Designing an antibody Fv against a Pseudanabaena protein

The target is a putative restriction endonuclease domain-containing protein from Pseudanabaena, possibly a single domain of it.

Target sequence: MPSCNEPIQGYPDWLIEILSPDQSTTKLITKIQACLSECSKLVWLIDSKEEAIMIFLPDLRLRLVRGDEPLIVLDEMSLKLTPNQIFSCLKR

Starting Fv, numbered sequentially along VH and VL: VH: QVQLQESGAEVMKPGASVKISCKATGYTSTSNPTEWVKQRPGHGLEWIGEIWPKSGVIYYNEKFKGKATFTADTSSNTAYMQLSSLTSEDSAVYYCARHHSGSKYWGQGTTLTVSS VL: DIELTQSPATLSVTPGDSVSLSCRASQSVLEILHWYQQKSHESPRLLIKYASQSVSGIPSRFSGSGSGTDFTLSINSVETEDFGMYFCQQDLYTNSTFGGGTKLEIK

A model of the two together, with the target as the first chain:
């Protein structure tokens, strides 16, 4: 699992961002949406305070996922992940 | 050029099940979800849920859990919705929809009539 | 669940008038709100995405604004083909919802 407050670059098509305590969710979402059309196929934004993960996809598709609902991953990953699993691995 | 073609109208008896198909043509994208929407006269548009075809991730409107079941066949670019235990409340037009290239495409609608 | 309230329920206008349609969310949906037109016996048609972004093939007389909980669809100089139903949809949460619609009809 990625460490809090640092982006993880494991795949060029998948970016994981962690919302820092002093960042506005709206400002970061706007930045991510502006970058998606050119660089990445999938972005996760992890919001530990709200225990939610926002999934960003091309065409400005966005989903906020919580609890045991499944997260979108890259097809080649073949992973089944939920927000509860992610947050159980993160330290608060 | 991009089209979503739904299966034809269905007339069903209460208690039966039906499977509605939604085939995309004119593009081969495999990453965008297929959404399903119900429309009854006087009730507006109801979002049923969506299926992400490659990952198989599904999000259901809680109201439709147990009623609707989504599947997809990526090789034929076709999504399916099965409705079970039909009642008269299920009589409606059902649309599929899918994002592509900055726009959203809708099927022509499938009219389902459930009559005793 | 997010409730979207559209107003007015019915808007009667003469072609050439400019109009505004409202969609209000019960809690913030950020900018993840879309507007659709549905004419009688037709499938819905996406007009505006993400509150204010244009969609290819949609006449420029349609525009959108707002964020958070208050959203507006504007039609500058309504044309006869614009009469029909207009819906908003929030797509932020995994249980997406539609507003109840506004009927735009000829006066």
């Amino acid at each position: 699992m990625p460490s809090c407050n640092e982006p993880i670059q494991g795949y060029p098509d998948w970016l994981i961002e962690i919302l820092s305590p002093d960042q506005s969710t709206t400002k970061l979402i706007t930045k991510i949406q502006a970058c998606l059309s050119e660089c990445s196929k999938l972005v996760w934004l992890i919001d530990s305070k709200e225990e939610a993960i926002m999934i960003f996809l091309p065409d400005l598709r966005l989903r906020l996922v919580r609890g045991d609902e499944p997260l979108i991953v890259l097809d080649e990953m073949s992973l089944k992940l939920t927000p509860n699993q992610i947050f159980s691995c993160l330290k608060r | 050029q991009v089209q979503l073609q739904e299966s034809g109208a269905e007339v069903m008896k209460p208690g039966a099940s039906v499977k509605i198909s939604c085939k995309a043509t004119g593009y081969t994208s495999t990453s965008n979800p297929t959404e399903w929407v119900k429309q009854r006269p006087g009730h507006g548009l109801e979002w049923i849920g969506e299926i992400w075809p490659k990952s198989g991730v599904i999000y259901y409107n809680e109201k439709f859990k147990g009623k609707a079941t989504f599947t997809a066949d990526t090789s034929s670019n076709t999504a399916y919705m099965q409705l079970s235990s039909l009642t008269s409340e299920d009589s409606a037009v059902y649309y599929c929809a899918r994002h592509h290239s900055g726009s959203k495409y809708w099927g022509q609608g499938t009219t389902l009539t459930v009559s005793s | 669940d997010i409730e979207l309230t559209q107003s007015p329920a019915t808007l009667s206008v003469t072609p050439g008038d400019s109009v505004s349609l409202s969609c209000r969310a019960s809690q913030s949906v950020l900018e993840i709100l879309h507007w659709y037109q549905q004419k009688s016996h037709e499938s819905p048609r996406l007009l505006i995405k993400y509150a204010s972004q244009s969609v290819s093939g949609i006449p420029s007389r349609f525009s959108g604004s707002g964020s958070g909980t208050d959203f507006t669809l504007s039609i500058n100089s309504v044309e006869t083909e614009d009469f029909g139903m207009y819906f908003c949809q929030q797509d932020l949460y995994t249980n997406s919802t539609f507003g109840g619609g506004t009927k735009l009809e000829i006066k």

All structures and binding effects here are computed, and none is measured.

1. The first design combines VH Val57Pro and Ser101Tyr. Val57 rests against target Pro70 and Ile72, while Ser101 grazes target Asp59. Predicted affinity rises, making this the current lead. Pro57 and Tyr101 keep the same partners, so contacts do not explain the gain.

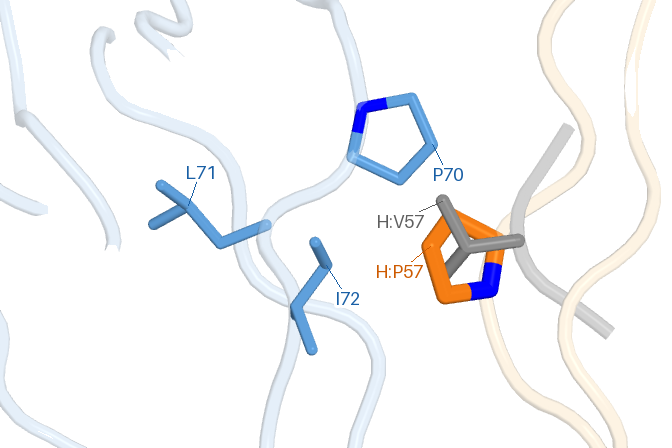
VH Val57Pro near target Pro70 and Ile72, with the old side chain gray, the new one orange and target residues blue. These views use one predicted model apiece and draw its polar contacts as dashes; the text goes by what most predictions agree on, which may be fewer bonds.

2. Next come VH Gly102Ser and VL Asp91Ser. Both original residues make backbone hydrogen bonds, Gly102 to target Asp59 and Asp91 to target Arg63, with which it also forms a salt bridge. The modelled interaction loses much strength against the current lead. No reliable pose emerges. Serine lacks aspartate's charge and glycine's backbone freedom, and either loss could matter.

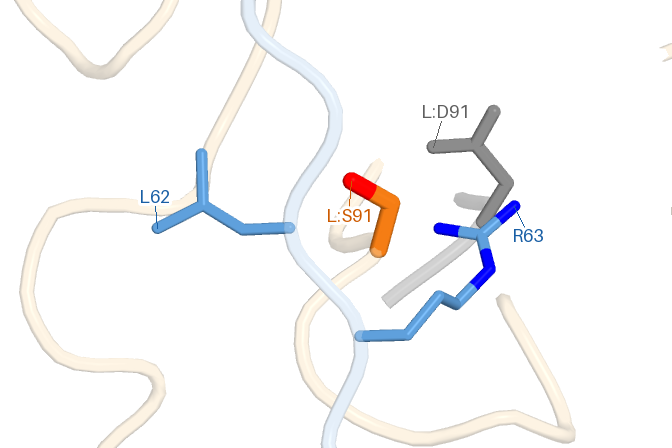
VL Asp91Ser beside target Leu62 and Arg63.

3. This design makes VH Gly56Arg, VH Gly102Asn and VL Thr94Val. Gly56 brushes target Lys80, Gly102 bonds to target Asp59, and Thr94 lies against target Val65. The predicted outcome, relative to the current lead, is a loss. The binder's placement is uncertain. Gly102 is a shared suspect with design 2, though it changes alone in neither.

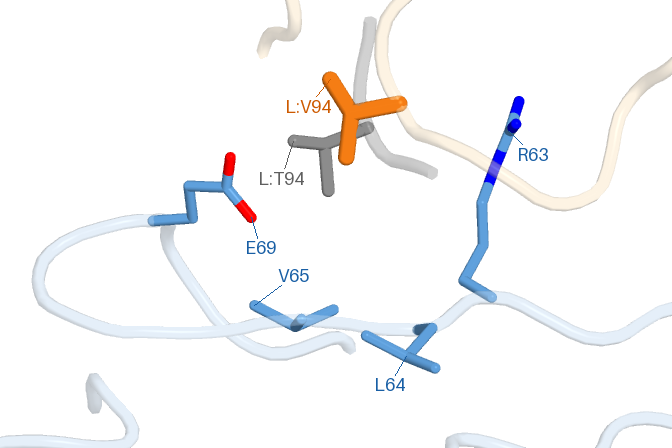
VL Thr94Val near target Val65 and Glu69.

4. The swaps are VL Tyr50Trp and Leu92Pro. Tyr50 contacts target Leu60 and hydrogen-bonds to its backbone, while Leu92 meets target Leu64 through both side chain and backbone. On this prediction, the pair would weaken binding. Trp50 touches target Ile29, Gln33 and Leu60, and Pro92 touches target Leu62, but both hydrogen bonds disappear. So do the salt bridges from VH Glu50 and VL Asp91 to target Arg63. Proline has no amide hydrogen, which may spoil pairing with the target strand.

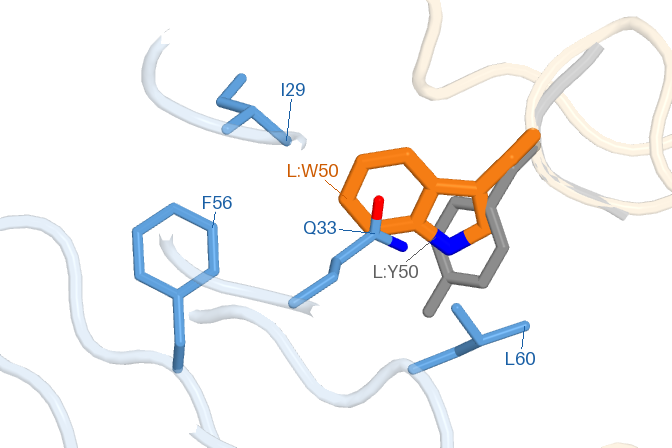
VL Tyr50Trp near target Ile29, Gln33 and Leu60, with the old binder overlaid on the new pose.

5. Here VH Gly102Lys joins VL Leu92Ile and Thr94Lys, at positions contacting target Asp59, Leu64 and Val65, respectively. Predicted affinity falls sharply. There is no dependable pose, as with the other Gly102 replacements, suggesting that this spot may have little room for a side chain.

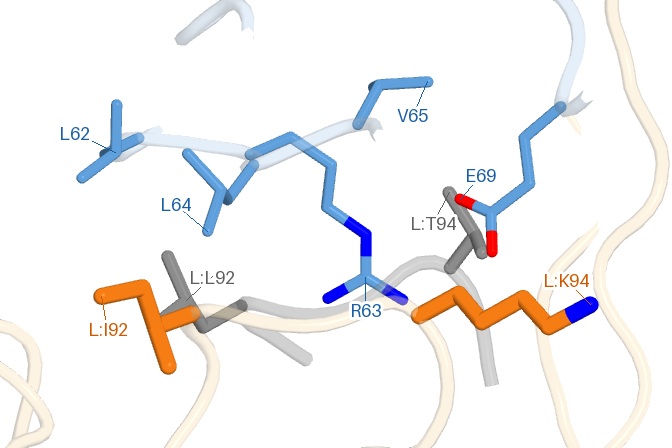
VL Leu92Ile and Thr94Lys along target Leu62 to Val65 and Glu69.

6. This design tries VH Pro33Val, VH Tyr59Ser and VL Leu92Met. Pro33 touches target Arg61, Tyr59 lies on target Pro70 and bonds to its backbone, and Leu92 pairs with target Leu64. The computed interaction is far weaker than the current lead's. The complex cannot be modelled with confidence. Serine probably cannot span the distance that tyrosine covers, although any of the swaps could contribute.

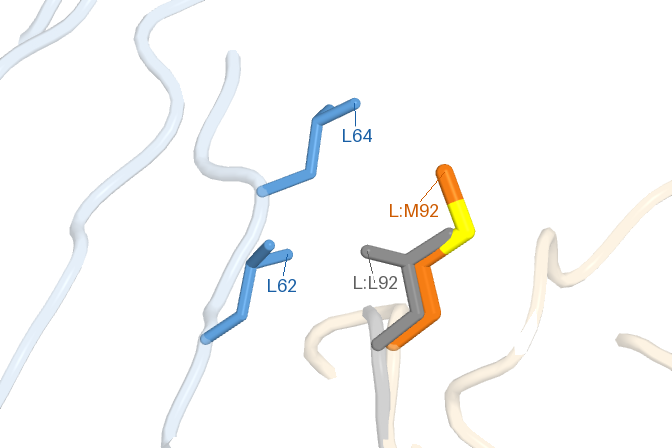
VL Leu92Met near target Leu62 and Leu64, overlaid on the earlier pose.

7. VH Tyr101Ser accompanies VL Ile32Gln. Tyr101 only skims target Asp59, and Ile32 sits against target Leu62. The predicted result is a gain, and this becomes the current lead. Ser101, the starting residue, makes no lasting contact. Gln32 keeps the Leu62 packing and adds a hydrogen bond to its backbone, while VH Ser55 gains one to the backbone of target Met77. Glutamine's amide plausibly suits an exposed strand edge, though its effect is not isolated.

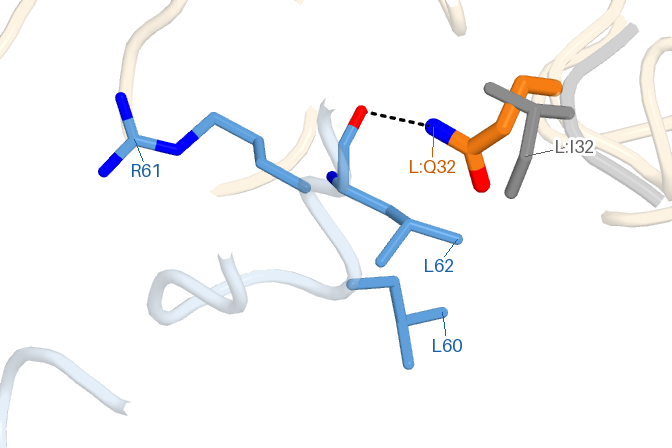
VL Ile32Gln beside target Leu60, Arg61 and Leu62.

8. Now consider VH Gly56Trp with VL Leu92Val and Thr94Phe. Gly56 has no regular partner, Leu92 contacts target Leu62 and Leu64, and Thr94 touches target Val65. By prediction, these swaps would make binding much weaker. Trp56 reaches target Leu57, Ile72, Val73 and Asp75, and Phe94 meets target Leu64 and Glu69. However, Val92 keeps its backbone bond to Leu64 without packing against it, and VH Thr30 and Ser55 lose hydrogen bonds to target Asp75 and Met77. The added bulk may disturb the fit.

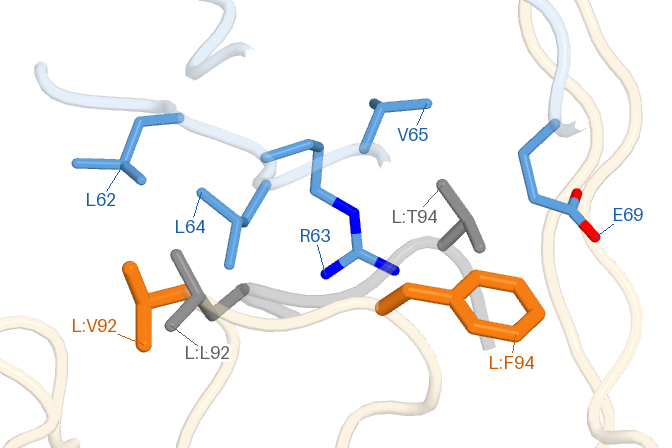
VL Leu92Val and Thr94Phe along target Leu62 to Val65 and Glu69.

9. The next swaps are VH Gly56Ser, VH Ser101Thr and VL Thr94Pro. Of the original residues, only Thr94 has a consistent contact, with target Val65. Modelled affinity drops. All three replacements merely graze the target, and although new bonds form elsewhere, those from VH Thr30 and Ser55 vanish again. Looser packing at Val65 may contribute.

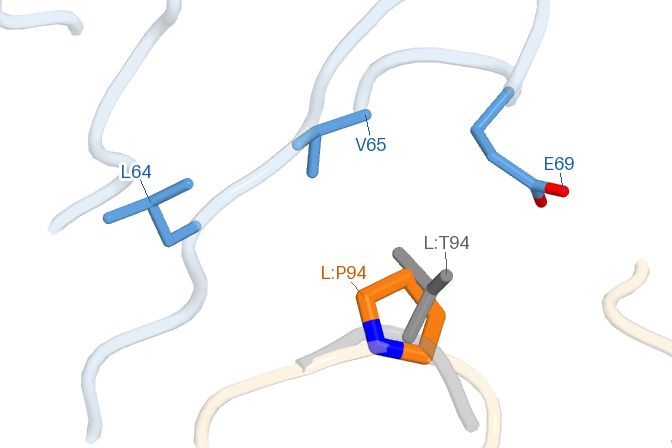
VL Thr94Pro near target Leu64, Val65 and Glu69.

10. This design pairs VL Glu31Phe and Asp91Gly. Glu31 has no stable partner, whereas Asp91 holds target Arg63 by packing, a salt bridge and a backbone bond. The predicted interaction keeps about the strength of the current lead, which is retained. Phe31 settles on target Leu60 and Leu62, and Gly91 preserves only the backbone bond. Either this salt bridge matters little or the new contacts offset its loss.

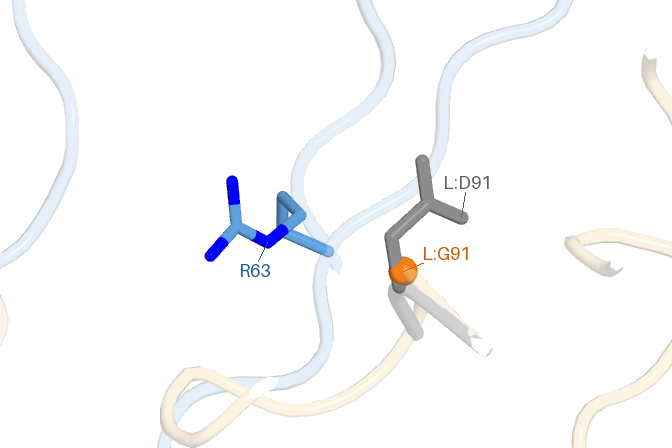
VL Asp91Gly beside target Arg63.

11. VH Pro57Val is combined with VL Tyr50Phe and Asp91Gly. Pro57 contacts target Pro70 and Ile72, Tyr50 touches target Leu60 and bonds to the backbone of target Asp59, and Asp91 engages target Arg63. The computed outcome is a gain, so all three carry forward. Val57 touches Pro70, Phe50 spreads across target Asp59, Leu60 and Arg61, and Gly91 keeps its backbone bond. VH His99 now bonds to Asp59, and VL Gln32 to the Leu60 backbone. Trimming side chains may let this target loop sit closer, but no single swap can take the credit.

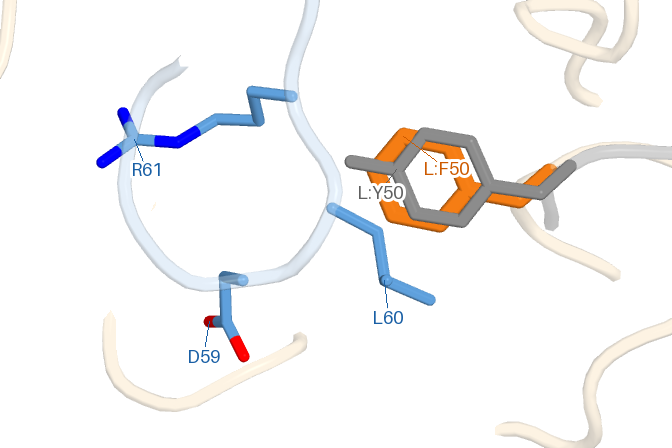
VL Tyr50Phe against target Asp59, Leu60 and Arg61.

12. The swaps here are VH Asn32Gln and VL Gln32Leu. Asn32 hydrogen-bonds to target Arg61, while Gln32 packs along the strand and bonds to the backbones of target Leu60 and Leu62. On this prediction, binding would be far weaker. No trustworthy pose results. Leucine's side chain cannot hydrogen-bond, and the longer VH residue may fit poorly against Arg61.

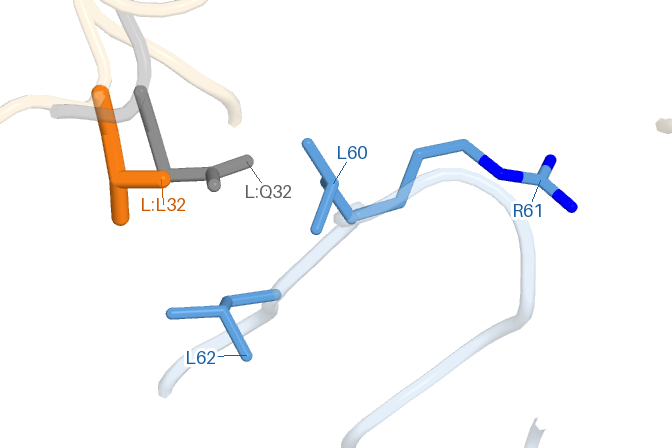
VL Gln32Leu beside target Leu60, Arg61 and Leu62, overlaid on the earlier pose.

13. This design makes VH Ser31Gly and VL Thr94Lys. Ser31 hydrogen-bonds to target Asp75, and Thr94 rests on target Val65 and Glu69. Predicted affinity falls. Gly31 loses the bond. Lys94 forms a salt bridge with Glu69 but leaves Val65, and VH Tyr59 stops packing against Glu69. An exposed charge pair may not repay those losses.

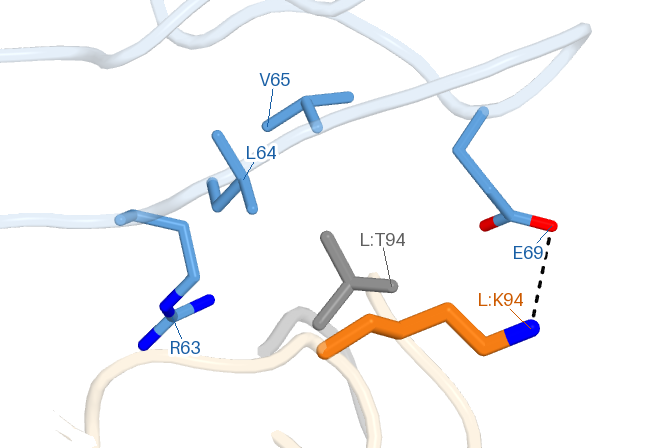
VL Thr94Lys near target Val65 and Glu69.

14. VH Glu50Gln goes with VH Tyr59Arg. Glu50 forms a salt bridge with target Arg63, and Tyr59 covers target Glu69, Pro70 and Ile72 while bonding to the Pro70 backbone. The modelled interaction loses a great deal of strength against the current lead. Its pose is unresolved. Removing an acid and adding a base probably disfavors the approach to Arg63, and the aromatic packing surface goes too.

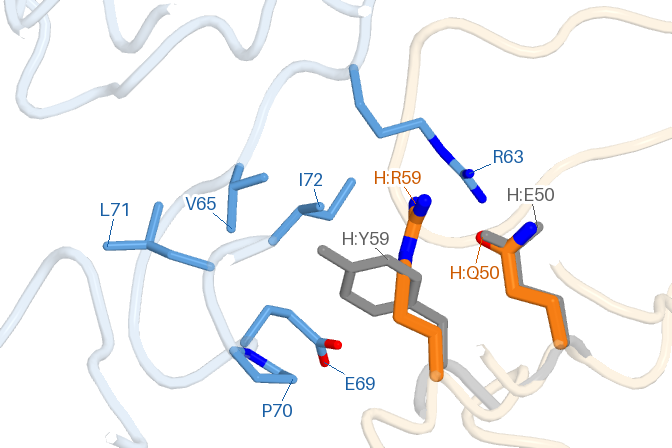
VH Tyr59Arg and Glu50Gln near target Arg63, Glu69, Pro70 and Ile72, overlaid on the earlier pose.

15. VH Ser55Ile is paired with VL Thr94Lys. Ser55 lightly touches target Val73, Leu74, Asp75 and Met77, and Thr94 contacts target Val65 and Glu69. The predicted outcome is a loss against the current lead. Ile55 packs against target Ile72, Val73 and Asp75. Lys94 bridges to Glu69 and adds a backbone bond to target Arg63, but the Val65 contact and VH Tyr59's packing on Glu69 disappear. This echoes design 13 and casts suspicion on the lysine.

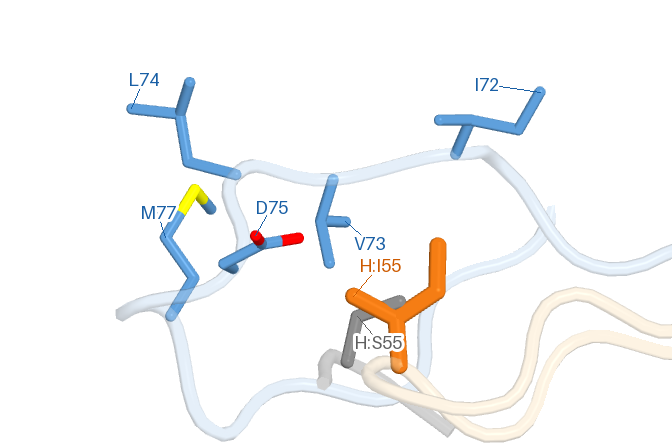
VH Ser55Ile near target Ile72, Val73, Asp75 and Met77.

Design 11 is the best overall, predicted to bind far better than the start, with moderate confidence in its interface. Both VH swaps from design 1 have reverted, leaving VL Ile32Gln, Tyr50Phe and Asp91Gly.

Final sequence: VH: QVQLQESGAEVMKPGASVKISCKATGYTSTSNPTEWVKQRPGHGLEWIGEIWPKSGVIYYNEKFKGKATFTADTSSNTAYMQLSSLTSEDSAVYYCARHHSGSKYWGQGTTLTVSS VL: DIELTQSPATLSVTPGDSVSLSCRASQSVLEQLHWYQQKSHESPRLLIKFASQSVSGIPSRFSGSGSGTDFTLSINSVETEDFGMYFCQQGLYTNSTFGGGTKLEIK

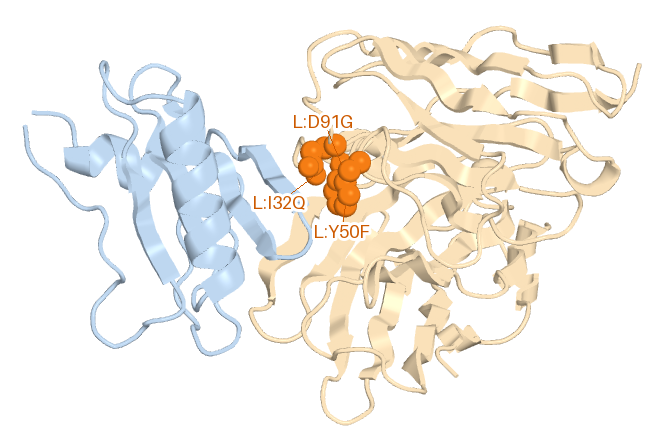
The final complex, with the target pale blue, the binder pale orange and side chains that differ from the start as orange spheres.

The predictions favor a binder that follows the target's loop and strand from Asp59 to Val65. In VL, this means an amide at Gln32 to bond with the target backbone, a plain aromatic ring at Phe50, a glycine at 91 that keeps the backbone bond to Arg63, Leu92 pairing with Leu64, and a compact Thr94 against Val65. In VH, they favor Glu50's negative charge opposite Arg63, aromatic Trp52 and Tyr59 over the patch formed by Leu57, Pro70 and Ile72, and hydrogen bonds from Ser31, Asn32 and His99 to Asp75, Arg61 and Asp59, respectively.

They disfavor replacing VH Gly102, Gly56 or Tyr59, or VL Leu92 or Thr94, even when added bulk or charge creates new contacts. Because every design changes several residues, these preferences are inferences from combinations.